Biochemist: How does this 72-residue minibinder sit on its target, a bacterial CENP-V/GFA domain-containing protein?

Target: MTLEGGCYCGTVRYAAGGTPGLKAECHCRECQYITGGGPNYFMMMPVAEFSYTRGAPARFTRDDIPNPVTREFCPKCGTHLATRIPGLPTLVLKVGGLDDPAQYGKPGTAIYLCDAQPFHMVPDGIVRFETVPGA

Starting design: QLYGKLSDEEFLEMLENIMVFFIYLLENHHGYKHMKNYKFMAKRFLGFVEFMAKQNGHDPEKIKELFRERFI

Computed backbone of the complex, before any changes:
Amino acid sequence: MTLEGGCYCGTVRYAAGGTPGLKAECHCRECQYITGGGPNYFMMMPVAEFSYTRGAPARFTRDDIPNPVTREFCPKCGTHLATRIPGLPTLVLKVGGLDDPAQYGKPGTAIYLCDAQPFHMVPDGIVRFETVPGA
Amino acid sequence: QLYGKLSDEEFLEMLENIMVFFIYLLENHHGYKHMKNYKFMAKRFLGFVEFMAKQNGHDPEKIKELFRERFI
């Protein structure tokens, strides 16, 4: 299966193939900053099946922590599209960029609820974690 | 769902990648403490393995056994 998407202005486009892994919503502070106050609704997708098909994203990597993620977003409109994790063969695909976000359905899991704001509303029927499963 | 069904082996690889992602998050988020070790996390992850197996049409007892054998 191949999902297609891109940024709000159309400058950066992508295709994401393979089987999505985890479908989750992350309520951590970093995700609140990058979404403008919400949780990050995402799914893990295989890096090997993901490519930018138009344009190129801008990238942000912190230089003040060990082993930082790299956040990819449109340099023109700022839409965040994907996050790369060092050494991991899957990436975090943010669902807001999908051409058809309804294909996401809903997350099965909420993580980092320890950081959730009073206005974050977690759906019934999903598994909730203060940080992550196994912690 | 969006997904096609994976083989048990492909599903176990996906589960490991998810676990490694969660270890990464714990080690790299504000205010977190360093995780102990990989096997410690893997043992505590079995409940989530069961959940994921059920959600994705895999036999939860079989997948838990395979996960334990490979990662614990």

Structural biologist: It uses two helices. In the first, I18, F21 and F22 cover a hydrophobic surface that includes target L22, F42, M44 and I111. The second runs along target F129, P133 and G134. All structures here are modelled, and every effect reflects a computed assessment of the interface rather than a measurement. Each mutant is built on and compared with the best design so far, the baseline.

Biochemist: What does I18P do in the first helix?

Structural biologist: Predicted affinity decreases sharply. I18 rests against target L22 and M44, whereas the proline mutant cannot be placed reliably. Proline lacks the backbone NH needed for helical hydrogen bonding, so it may distort the helix.

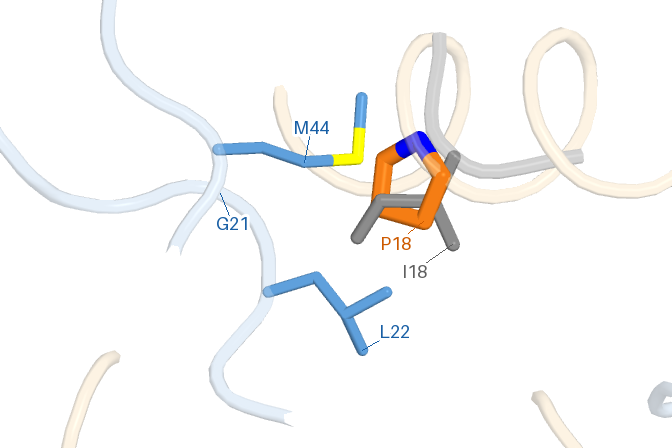
I18P beside target G21, L22 and M44, with the old side chain gray, the new one orange and target residues blue. The close-ups each come from a single predicted structure, whose polar contacts are dashed; the text follows the consensus of the predictions, so the two can differ.

Biochemist: And M41F, in the second helix?

Structural biologist: Computed binding goes up. Methionine touches target G134, while phenylalanine also reaches V132, suggesting that the ring buries more nonpolar surface. Binder Y32 also picks up target I65. This mutant becomes the baseline.

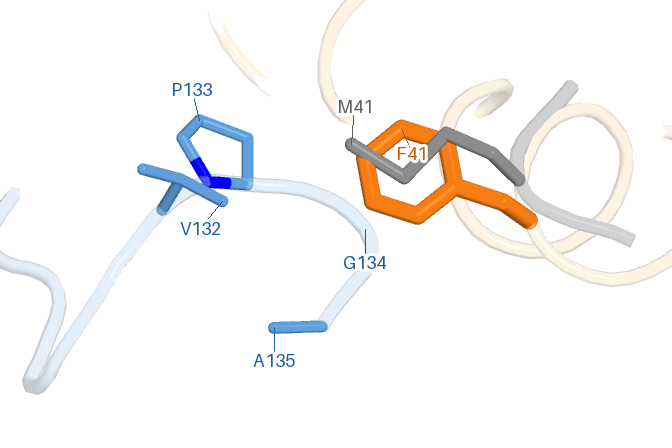
M41F near target V132, P133, G134 and A135.

Biochemist: What about Y3W, in the N-terminal loop?

Structural biologist: The predicted effect is neutral. Tryptophan keeps target T19 and P20 and adds M1 and L3, but gives up tyrosine's hydrogen bond to the G21 backbone. Binder Y32 also leaves target I65. Gains and losses may cancel, and Y3 stays.

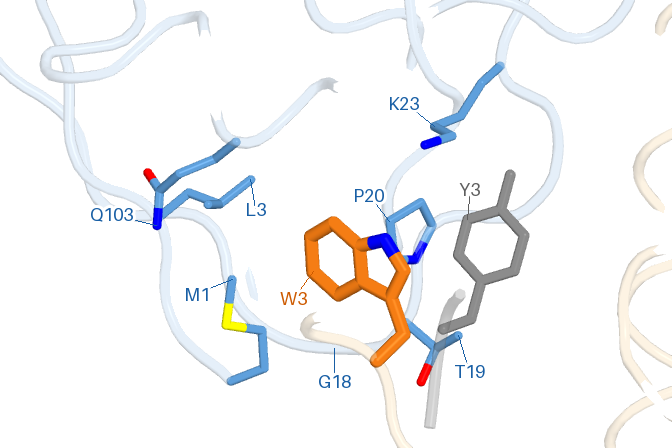
Y3W with target M1, L3, T19, P20 and their neighbours.

Biochemist: How does M14Q/E27A/H29K/N56K, spanning both helices, fare?

Structural biologist: It is favored by the calculation. Q14 retains methionine's contact with target G21 and adds hydrogen bonds to the T19 and P20 backbone. K56 bonds to the backbone of target P20 and G21, where asparagine has no steady partner. K29, like histidine, lies against target C28 and Y112, but its positive charge adds a salt bridge to E30. Position 27 makes no lasting contact either way.

Elsewhere, binder H30 gains a hydrogen bond to target Y112 as binder L25 loses one. The new polar pairings plausibly explain the gain, though no single mutation can take the credit. All four join M41F in the baseline.

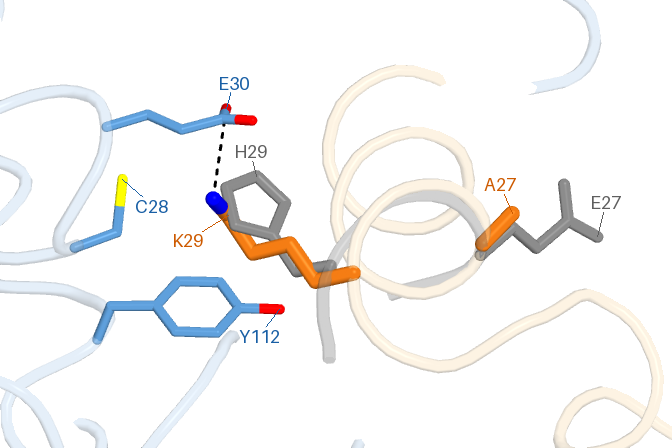
H29K and E27A, shown with target C28, E30 and Y112.

Biochemist: What happens with Y24N, in the first helix?

Structural biologist: Computed binding holds about level. Tyrosine touches target N67 and I85, and asparagine keeps only I85, so the ring appears dispensable. The baseline retains Y24.

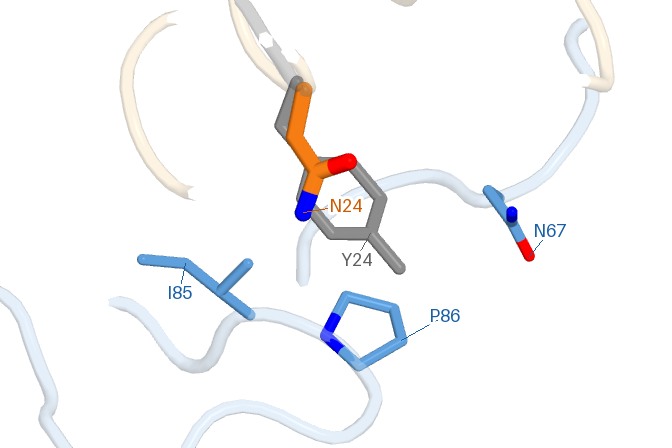
Y24N beside target N67, I85 and P86.

Biochemist: And N17F/F21M/F41N/F48M, across both helices?

Structural biologist: The predicted effect is strongly negative. F17 meets the same target residues as asparagine, L88, P89 and T90, and N41 trades packing against target G134 for a backbone-to-backbone hydrogen bond. Both new methionines lose target L22, and M21 also loses V92. Binder Q14's hydrogen bonds disappear too. Flexible chains may fill this hydrophobic surface less well than rings, but the mutations are not separated here.

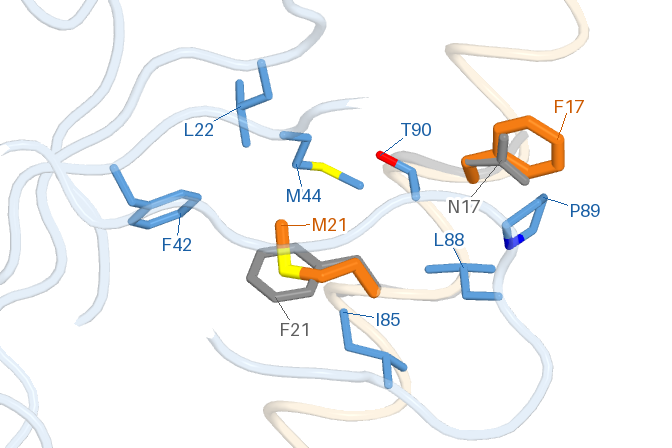
F21M and N17F among target L22, F42, M44, I85, L88, P89 and T90.

Biochemist: What does F51I do in the second helix?

Structural biologist: Predicted affinity is essentially unchanged. Phenylalanine spans target G108 and V127, while isoleucine reaches just V127. A smaller hydrophobic side chain seems sufficient, though it is not carried forward.

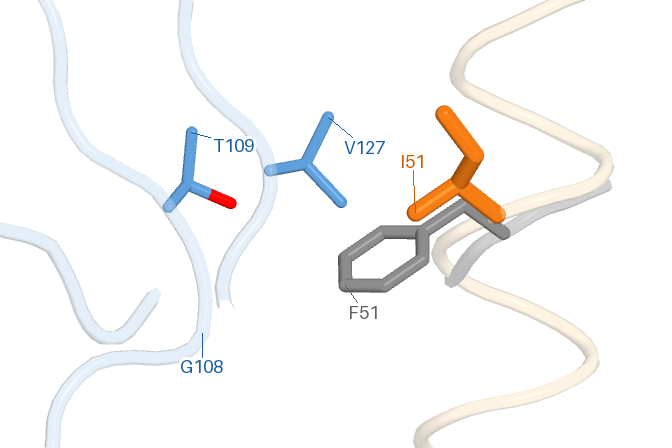
F51I near target G108, T109 and V127.

Biochemist: And F45Q, in the same helix?

Structural biologist: The calculation shows no real preference. The ring's contact with target P133 gives way to a hydrogen bond from glutamine to that residue's backbone, which may compensate. F45 stays.

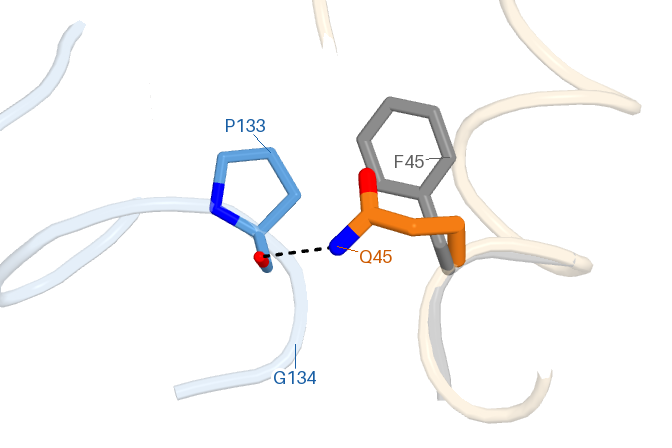
F45Q alongside target P133 and G134.

Biochemist: What about F41M, restoring the starting residue?

Structural biologist: Computed binding stays about the same. Both residues touch only target G134. In this baseline F41 no longer reaches target V132, which may be why its earlier advantage fades: a mutation's value can depend on the surrounding sequence. The baseline keeps F41.

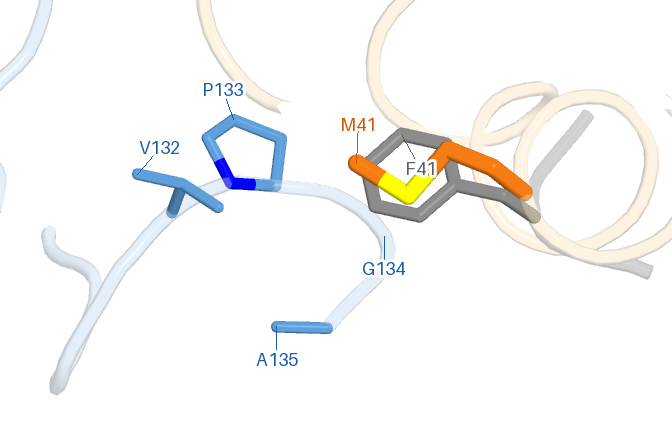
F41M with target V132, P133, G134 and A135.

Biochemist: How does L6D/Y32G/R44G/F48L turn out?

Structural biologist: It is heavily disfavored by the calculation. In the binder's loops, D6 loses leucine's contact with target T19, and G32 only grazes target P66, where tyrosine rests. In the second helix, G44 lacks arginine's hydrogen bonds to the backbone of target G134 and A135. L48 keeps target P133 but loses L22, T109 and F129. Glycine may also loosen the helix, so several causes are plausible.

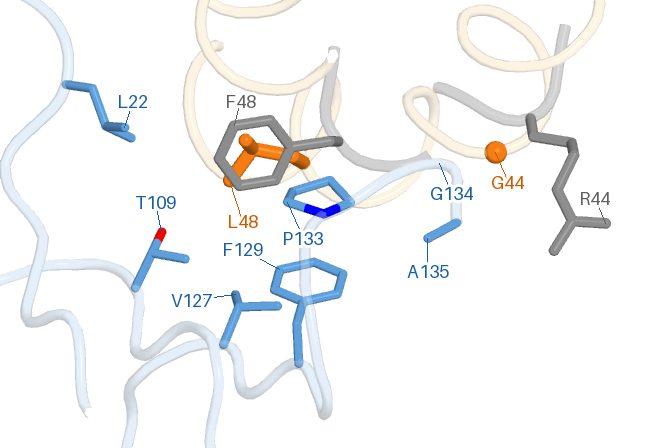
F48L and R44G with target residues including L22, T109, F129, P133, G134 and A135.

Biochemist: What comes of Y24N/L25Q/H30Q/F48Y?

Structural biologist: Predicted affinity hardly moves. In the first helix, N24 exchanges packing against target N67 and I85 for a hydrogen bond to the N67 backbone. Q25 and Q30 merely brush target Y112, giving up leucine's packing and histidine's hydrogen bond. Y48 preserves all of phenylalanine's contacts and adds a hydrogen bond to target T109. Tyrosine thus seems acceptable there, although a gain could be masking losses. The baseline stands.

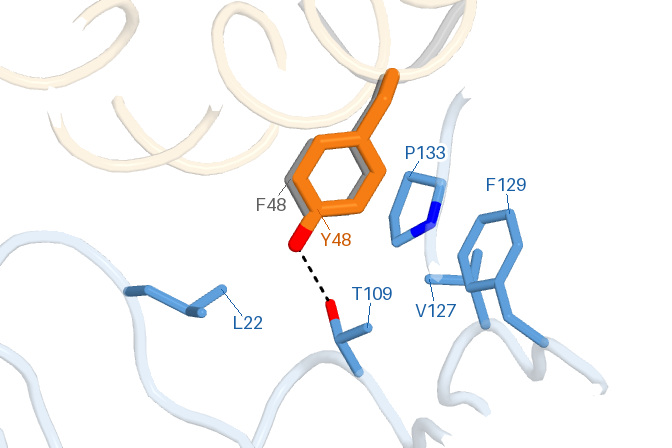
F48Y among target L22, T109, V127, F129 and P133.

Biochemist: And I18Q/F22M/K29E/K56G?

Structural biologist: Computed binding goes down steeply. Q18 keeps target L22 but loses M44, while binder M22 keeps target V132 and P133 but loses L22 and I111. E29 forfeits the salt bridge and now carries the same charge as target E30. G56 loses lysine's hydrogen bonds to the target backbone. Poorer hydrophobic packing and lost polar pairings could both contribute.

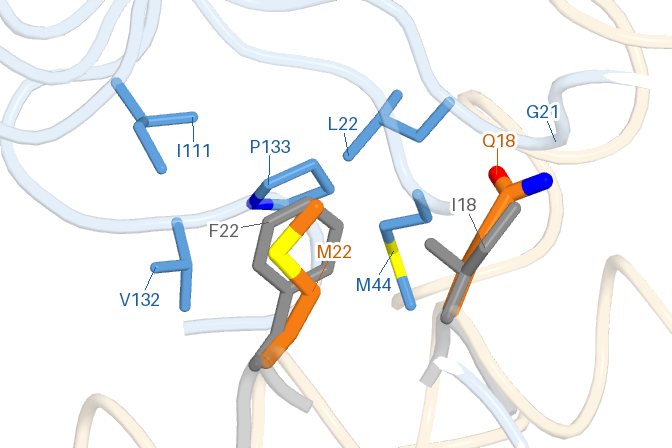
F22M and I18Q near target G21, L22, M44, I111, V132 and P133.

Biochemist: What does F48V do on its own?

Structural biologist: Predicted affinity decreases by a large margin. The ring bridges target L22, T109, F129 and P133, whereas valine reaches only P133. Binder F51 also slips off target G108. This isolates position 48 and suggests that it needs a broad aromatic side chain, which fits the mutants carrying methionine, leucine and tyrosine there.

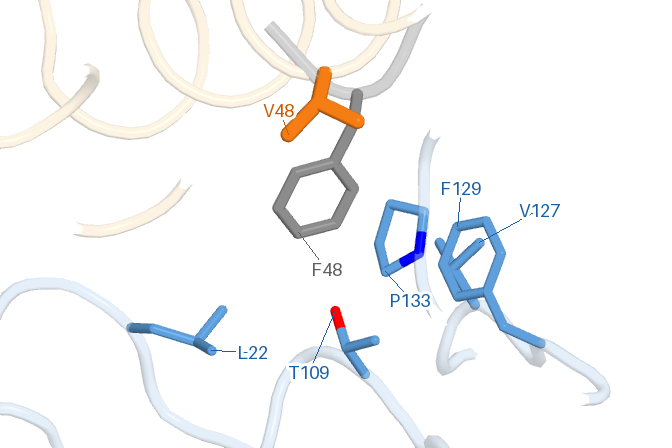
F48V beside target L22, T109, V127, F129 and P133.

Biochemist: How about F22H/L26F/F41R/F48V?

Structural biologist: The calculation strongly disfavors it. Binder H22 loses target L22 while retaining I111, V132 and P133. Binder F26 adds target T131 to leucine's V132 and A135, and R41 replaces packing against target G134 with a hydrogen bond to its backbone. V48 misses target L22 and T109. Since F48V alone causes a large predicted drop, the other mutations cannot be judged.

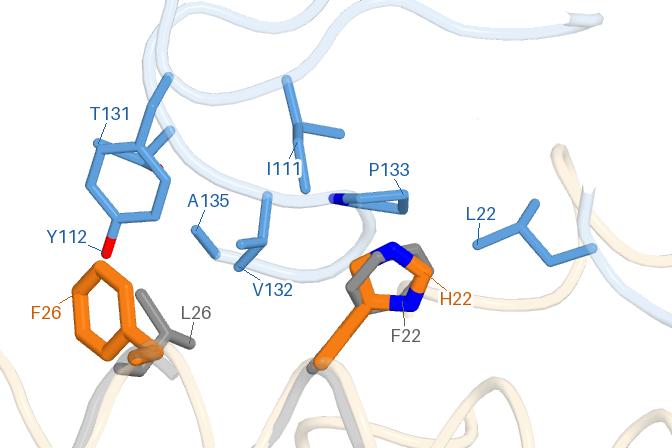
F22H and L26F with target residues including L22, I111, T131, V132 and A135.

Biochemist: What happens with N17D, in the first helix?

Structural biologist: The predicted effect is about neutral. Asparagine lies along target L88, P89 and T90, and aspartate keeps only P89. Those lost contacts apparently matter little. N17 stays.

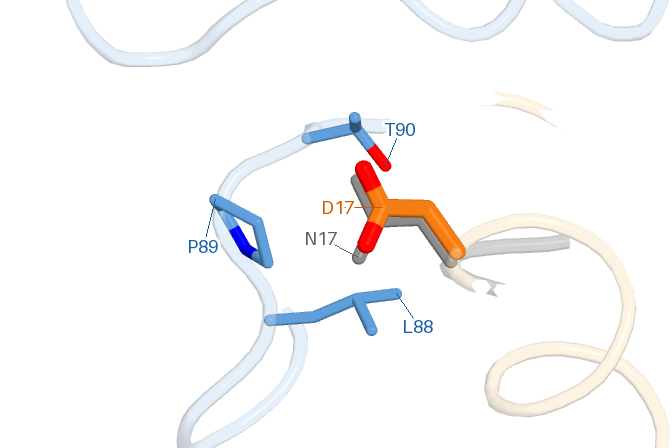
N17D next to target L88, P89 and T90.

Biochemist: And N17H/L25F/N28T/F48L?

Structural biologist: Computed binding goes far down. H17 retains only target P89, F25 extends beyond target Y112 to C26, C28 and V132, and T28, like asparagine, only skims the target loop around P66. L48 again reaches just target P133, and binder F21 loses target L22. Removing the ring at 48 is the likeliest cause, though that is an inference.

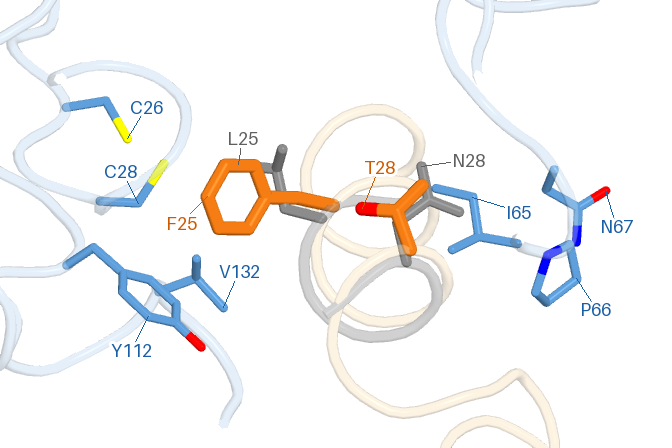
L25F and N28T near target C26, C28, I65, P66, N67, Y112 and V132.

Biochemist: Which design comes out best overall?

Structural biologist: The one carrying M14Q/E27A/H29K/M41F/N56K. Its predicted affinity is higher than that of the starting design, and its interface is modelled with confidence.

Final design: QLYGKLSDEEFLEQLENIMVFFIYLLANKHGYKHMKNYKFFAKRFLGFVEFMAKQKGHDPEKIKELFRERFI

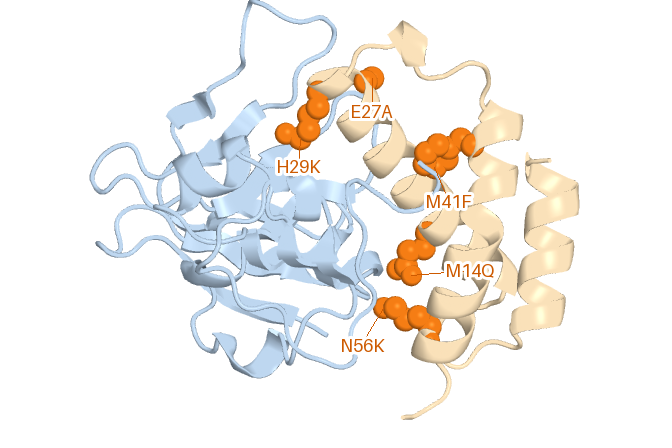
The final complex, with the target pale blue, the binder pale orange and side chains that differ from the start as orange spheres.

Biochemist: So what does this target want from a binder?

Structural biologist: The predictions favor a hydrophobic core around target L22 with polar partners at its edges. The clearest preference is an aromatic ring at binder position 48, phenylalanine or possibly tyrosine. Binder I18, F21 and F22 complete that core, though support for those side chains comes mostly from combined mutations. At the edges, the favored set includes Q14 and K56, donating hydrogen bonds to the backbone of target T19 to G21, and K29, offering a positive charge to target E30.

Binder positions 3, 17, 24, 41, 45 and 51 each tolerate a substitution. The predictions argue against proline at 18 and smaller, nonaromatic residues at 48 and, less directly, against thinning the rest of the core, reversing the charge at 29 or replacing the hydrogen-bonding R44 or K56 with glycine.